The target was the nucleoid-associated protein CBD67_000490 from Verrucomicrobiota, possibly a single domain of it. Its site combined two helical stretches with a glycine-rich, partly hydrophobic C-terminal tail.

Target sequence: MAGVGKLLKQAQKMQKQMQVAQESLAETILKVSSGGGAIEIEITGHGEFKSIKIDPEFLKEDADFVQETLLAAVQEATQKSKEKNESLMNSLSGGMGGIPGLF

Starting nanobody (VHH) sequence: EVQLVESGGGLVQAGGSLRLSCAASGRTDSILRMGWFRQAPGKERTFVARIDIASGSTYYADSVKGRFTISRDNAKNTVYLQMNSLKPEDTAIYYCAAKAIGYDGSITIYWGQGTQVTVSS

Backbone model:
């Protein structure tokens, strides 16, 4: 049973690393801009939207065009948040694994 | 965020041994892995050894396998590089490195100041 204590310590360290990563993602603000700056969105690394700002002049466009542009901006923001999360989580697992010469 | 301070460098004869230390301070819970790099005069900085903090797994450059051992004191946030059977080609500035979660959620590498190791014939 000597190996059980070592595995538990390893699991505890992994849990702490995960906690630090989750806290960092929650504090990270990602910005997305679309429509030439007409729509600006802020989203966290956890996928929580913090703000959406729309230029009042852009709201004068056709409703379909405004809706399509907004949907694209939201989709881009969600993707950016997902990519940040995945990049950080991959680094927790060691990235490239045990390839010598890689840090 | 993270500060690294190396020590233990010096002059040693070929065939001898030397132990380098690297103390980490600051946001040490963010550190994923630590390691050693070296830079010989006129050459690029190259990988020497790595230890993963959670698993304890170690990795070595081919040129040092069997001669160098990386280890860590978990209680002190300190990594060591035990260098045995030293050769003149091991002469370099040795840098401690830490790969960590940065404040902005990005992966960041922090470097120490370097410590000189000189192996005489």
């Amino acid at each position: 049973m000597a190996g059980v204590g070592k595995l538990l310590k390893q699991a505890q360290k992994m849990q702490k690393q995960m906690q630090v990563a989750q806290e960092s993602l929650a504090e990270t603000i990602l910005k997305v801009s679309s429509g030439g700056g007409a729509i600006e969105i802020e989203i966290t690394g956890h996928g929580e939207f913090k703000s959406i700002k729309i230029d009042p002049e852009f709201l004068k466009e056709d409703a379909d065009f405004v809706q399509e542009t907004l949907l694209a901006a939201v989709q881009e923001a969600t993707q950016k948040s997902k990519e940040k999360n995945e990049s950080l989580m991959n680094s927790l697992s060691g990235g490239m694994g045990g390839i010598p010469g890689l840090f | 965020e993270v500060q690294l301070v190396e020590s233990g460098g010096g002059l040693v004869q070929a065939g001898g041994s030397l132990r380098l230390s690297c103390a980490a301070s600051g946001r040490t819970d963010s550190i994923l892995r630590m390691g050693w790099f070296r830079q010989a005069p006129g050459k690029e900085r190259t990988f020497v050894a790595r230890i993963d903090i959670a698993s304890g797994s170690t990795y070595y450059a081919d040129s040092v396998k069997g001669r160098f051992t990386i280890s860590r004191d978990n209680a002190k946030n300190t990594v060591y590089l035990q260098m045995n059977s030293l050769k003149p080609e091991d002469t370099a500035i040795y840098y401690c490195a830490a790969k960590a979660i940065g404040y902005d959620g990005s992966i960041t590498i922090y470097w120490g100041q370097g410590t000189q190791v000189t192996v005489s014939s």

Numbering ran sequentially along each chain, without an antibody scheme. Initially, the binder's three CDRs met the target helices, while CDR and framework residues gathered around the target's terminal F103. All structures and effects on binding came from computation, not experiment. Each variant was made from, and compared with, the best design so far, called the parent.

## Variant 1: S30Y

With S30Y, the binder was predicted to bind the target less well. In CDR1, S30 had only grazed target V20. The variant could not be placed reliably, so whether the bulky ring caused crowding remained unclear.

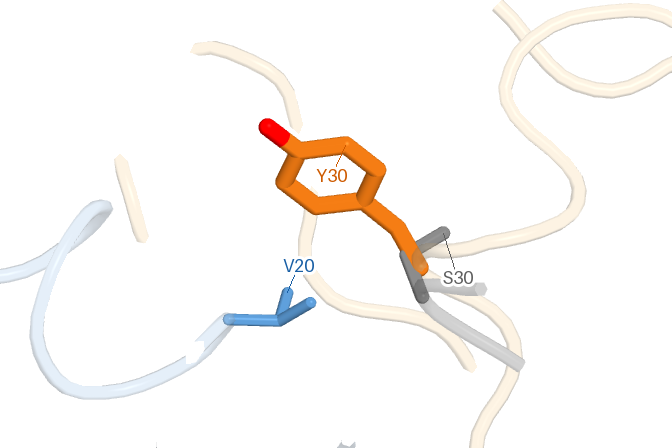
S30Y beside target V20, with the old side chain gray, the new one orange and the target residue blue. The close-ups each come from a single predicted structure, whose polar contacts are dashed; a bond that most other predictions lack is treated as absent in the text.

## Variant 2: A98L

For predicted binding, A98L was detrimental. A98 in CDR3 had lightly touched target F103. Leucine may have needed more room than was available, although no dependable pose emerged to show this.

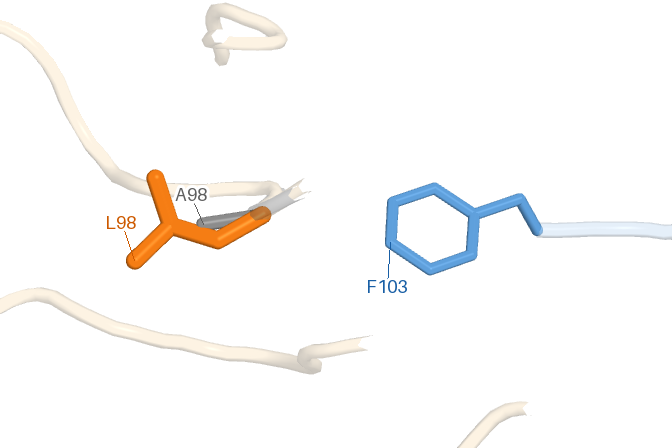
A98L laid onto the parent's pose, with target F103.

## Variant 3: I31H

I31H was expected to leave the binder less able to bind. I31 in CDR1 had made only marginal contact with target Q17, and the more polar histidine's placement was uncertain. The contacts did not explain the loss.

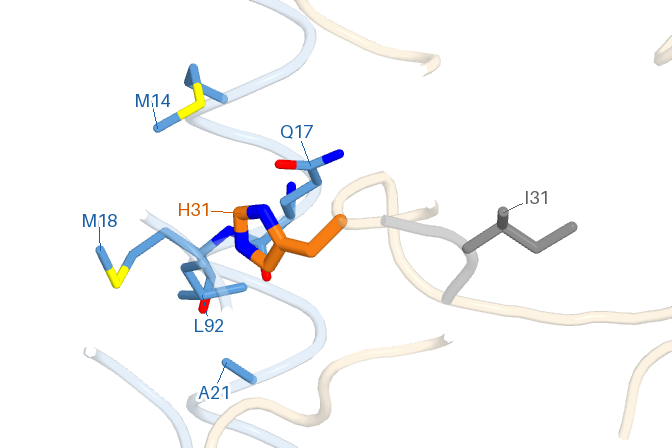
I31H laid onto the parent's pose, with target M14, Q17, M18, A21 and L92.

## Variant 4: A54G

The modelled interface of A54G was likely worse than the parent's. A54 in CDR2 had rested against target K13 and M14, whereas the variant had no reliable pose. Glycine removed the methyl group, probably sacrificing that packing and loosening the loop.

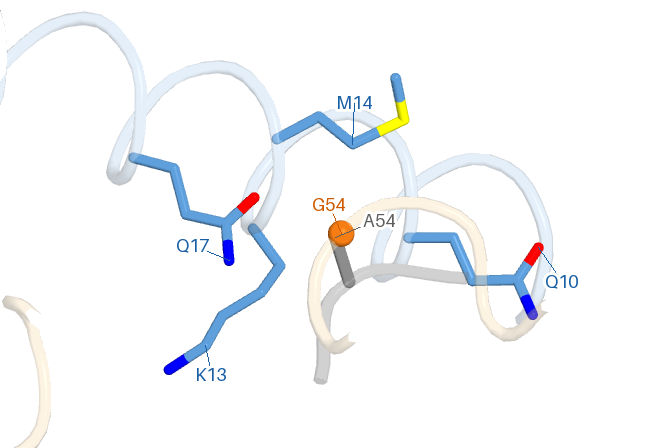
A54G with target Q10, K13, M14 and Q17.

## Variant 5: D29W

With D29W, weaker binding was predicted. D29 in CDR1 had packed against target K16 and formed a salt bridge with it, which neutral tryptophan could not reproduce. The variant's arrangement was uncertain, and the starting design remained the parent.

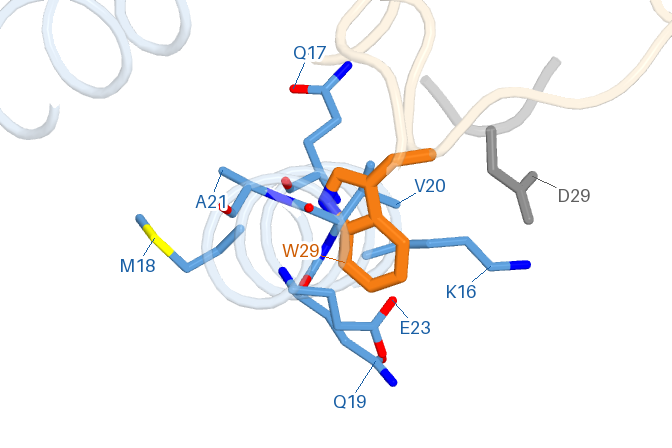
D29W laid onto the parent's pose, with target residues including K16, Q17 and V20.

## Variant 6: Y103L

For predicted binding, Y103L was beneficial, and it was carried forward. The CDR3 tyrosine had skimmed target S24 and E27; leucine skimmed S24 and T28 instead. Elsewhere, binder R33 gained packing against target G95. The smaller side chain may have let the binder settle better, but such light contacts explained little.

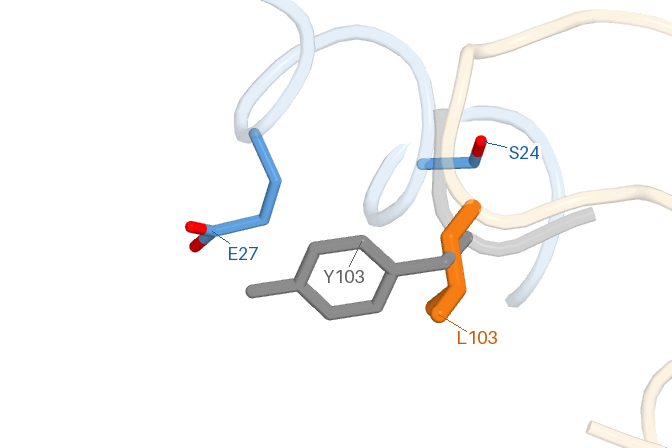
Y103L with target S24 and E27.

## Variant 7: G35D

G35D was expected to leave the binder far less able to bind. G35 in CDR1 had lain just within reach of target F103, and the variant could not be positioned with confidence. Aspartate plausibly brought unwelcome bulk and charge near that hydrophobic ring.

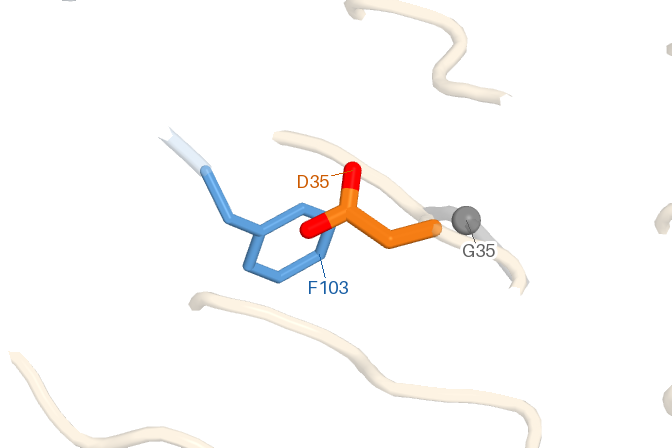
G35D laid onto the parent's pose, with target F103.

## Variant 8: L32G

The modelled interface of L32G was likely much worse than the parent's. L32 in CDR1 had packed against target Q17 and L92, linking a helix to the start of the tail. Glycine offered no side chain to span them, perhaps explaining why no convincing pose was found.

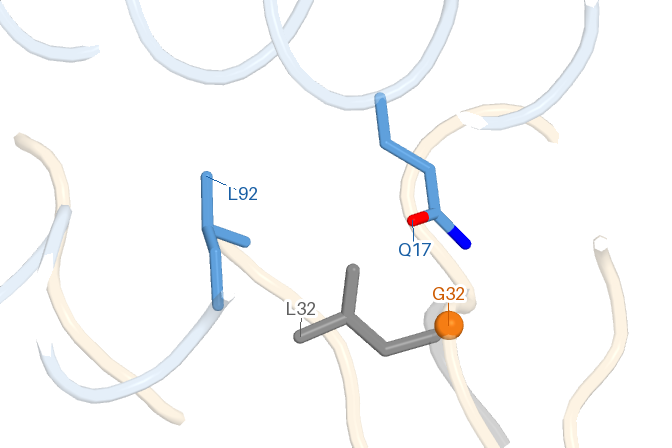
L32G laid onto the parent's pose, with target Q17 and L92.

## Variant 9: K99L

With K99L, the binder was predicted to bind far worse. K99 in CDR3 had both packed against target F103 and hydrogen-bonded to its backbone. The variant's contacts were unresolved, but leucine's side chain could donate no hydrogen bond, suggesting that lysine's amino group or reach mattered.

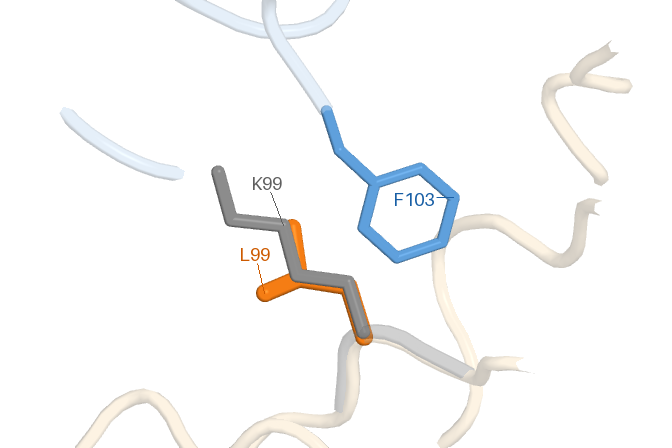
K99L laid onto the parent's pose, with target F103.

## Variant 10: R50W

For computed binding, R50W was favorable, and it joined Y103L in the parent. R50 in CDR2 had hydrogen-bonded to the backbone of target G95 and L102 and packed against F103. Tryptophan kept only the packing. Its broad aromatic face may have suited the hydrophobic tail enough to outweigh the lost bonds.

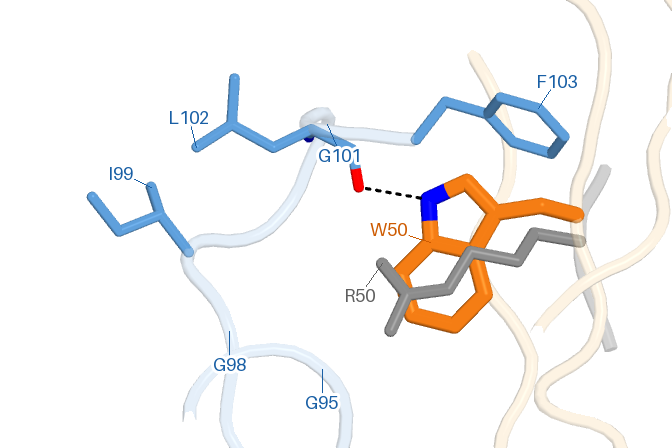
R50W with target G95, G98, I99, G101, L102 and F103.

## Variant 11: D29F

D29F was expected to leave the binder much less able to bind. Like tryptophan earlier, phenylalanine removed the CDR1 charge that paired with target K16 and yielded no trustworthy pose. An aromatic ring appeared a poor substitute for the salt bridge.

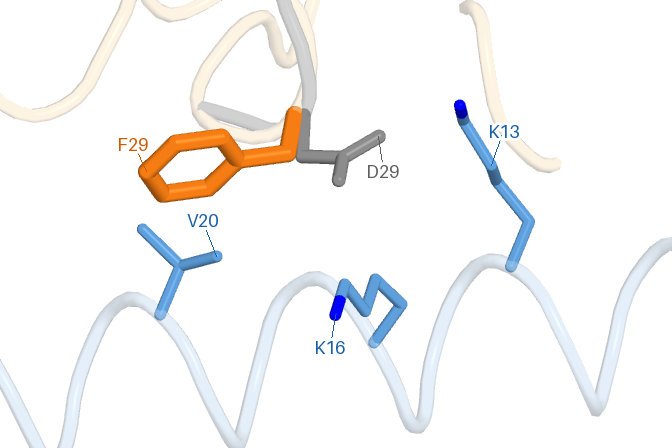
D29F laid onto the parent's pose, with target K13, K16 and V20.

## Variant 12: A97R

The modelled interface of A97R was likely far poorer than the parent's. A97, at the base of CDR3, had packed against target F103. Long, charged arginine probably fitted badly there, although its placement remained uncertain.

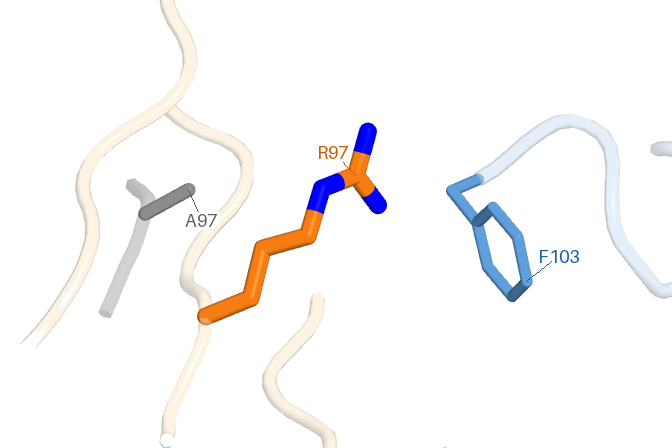
A97R with target F103.

## Variant 13: Y59W

With Y59W, much weaker binding was predicted. Y59 in CDR2 had lain against target P100 and G101, whereas tryptophan merely brushed G98. Binder R33 and A97 also lost their packing against target F103, while binder W111 gained some. The larger ring seemed to displace the tail unfavorably.

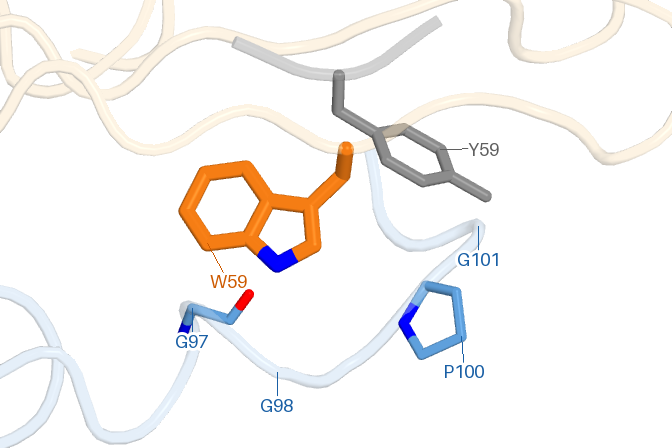
Y59W with target G97, G98, P100 and G101.

## Variant 14: G105E

For predicted binding, G105E was strongly detrimental. The backbone of G105 in CDR3 had hydrogen-bonded to target S24 and T28; the variant gave no dependable pose. That close approach probably relied on glycine's small size or conformational freedom.

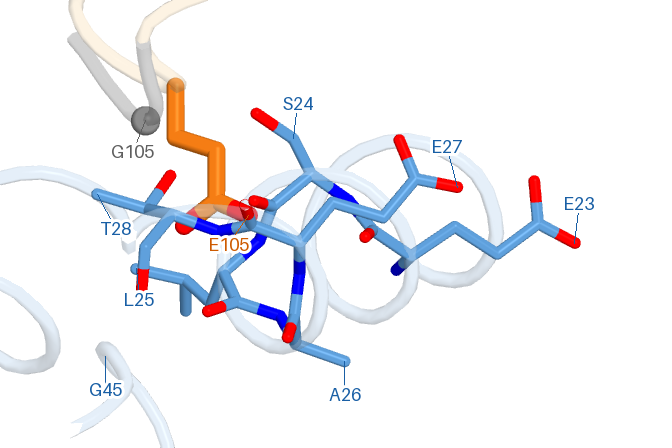
G105E laid onto the parent's pose, with target E23 through T28 and G45.

## Variant 15: D29S

D29S was expected to leave the binder less able to bind. Serine lost the salt bridge to target K16, only grazing V20, and the pose shifted. Binder R27 paired with target E27 and binder L32 met target V20, but binder R33 approached the like-charged target K13. Binder L32 and I101 lost packing against target L92, and binder G102 lost its hydrogen bond to target S24. With small and large replacements both unfavorable, aspartate's charge appeared to be what mattered.

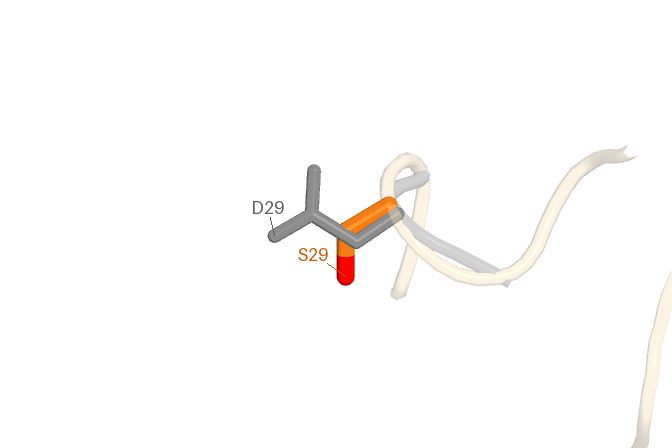
D29S, with the parent laid onto the new pose and no target residue close enough to draw.

## Variant 16: R33A

The modelled interface of R33A was likely better than the parent's, and the change was kept. R33 in CDR1 had hydrogen-bonded to the backbone of target G95 and L102 and packed against G95 and F103; alanine rested on target G94. Binder F37 exchanged target F103 for L102, and binder F47 gained target M96. Binder W50 left target F103 and hydrogen-bonded to the G94 backbone, while binder Y59 lost target P100. Removing the long side chain apparently let the tail settle differently.

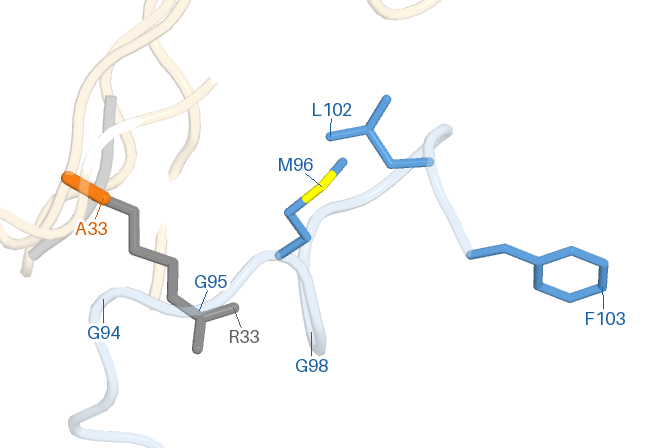
R33A with target G94, G95, M96, G98, L102 and F103.

## The resulting design and the target's preferences

The best design carried R33A/R50W/Y103L. It was predicted to bind far better than the starting nanobody, with moderate confidence in its modelled interface.

Final sequence: EVQLVESGGGLVQAGGSLRLSCAASGRTDSILAMGWFRQAPGKERTFVAWIDIASGSTYYADSVKGRFTISRDNAKNTVYLQMNSLKPEDTAIYYCAAKAIGLDGSITIYWGQGTQVTVSS

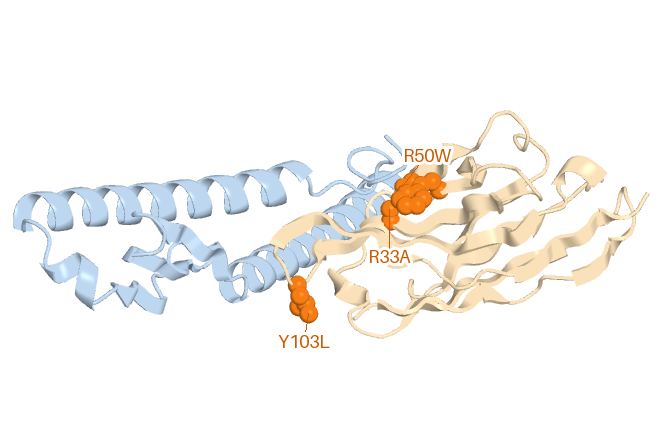
The final complex, with the target pale blue, the binder pale orange and the R33A/R50W/Y103L side chains as orange spheres.

Along the helices, the predictions favored an acidic binder residue at 29 facing target K16, and alanine at 54 against target K13. Hydrophobic binder L32, I101 and I107 covered target Q17, V20, A21, L88 and L92, although only L32 was varied. The backbones of binder G102 and G105 bonded to target S24, with G105 also reaching T28, while binder D104 and S106 bonded to target K84. At binder position 103, leucine was preferred to tyrosine.

Along the tail, the predictions favored a small residue at binder position 33 beside an aromatic surface of F37, F47 and W50, which received target M96, I99 and L102. Binder K99 supplied hydrogen bonds to the backbone of target S93, G95 and G97. Because tail contacts shifted between variants, their exact pairing deserved caution.

In the binder, the predictions disfavored removing the charges at 29 and 99, trimming 32 or 54 to glycine, and placing larger, charged residues at 35, 97 or 105. They also argued against extra bulk at 30, 59 and 98, and histidine at 31.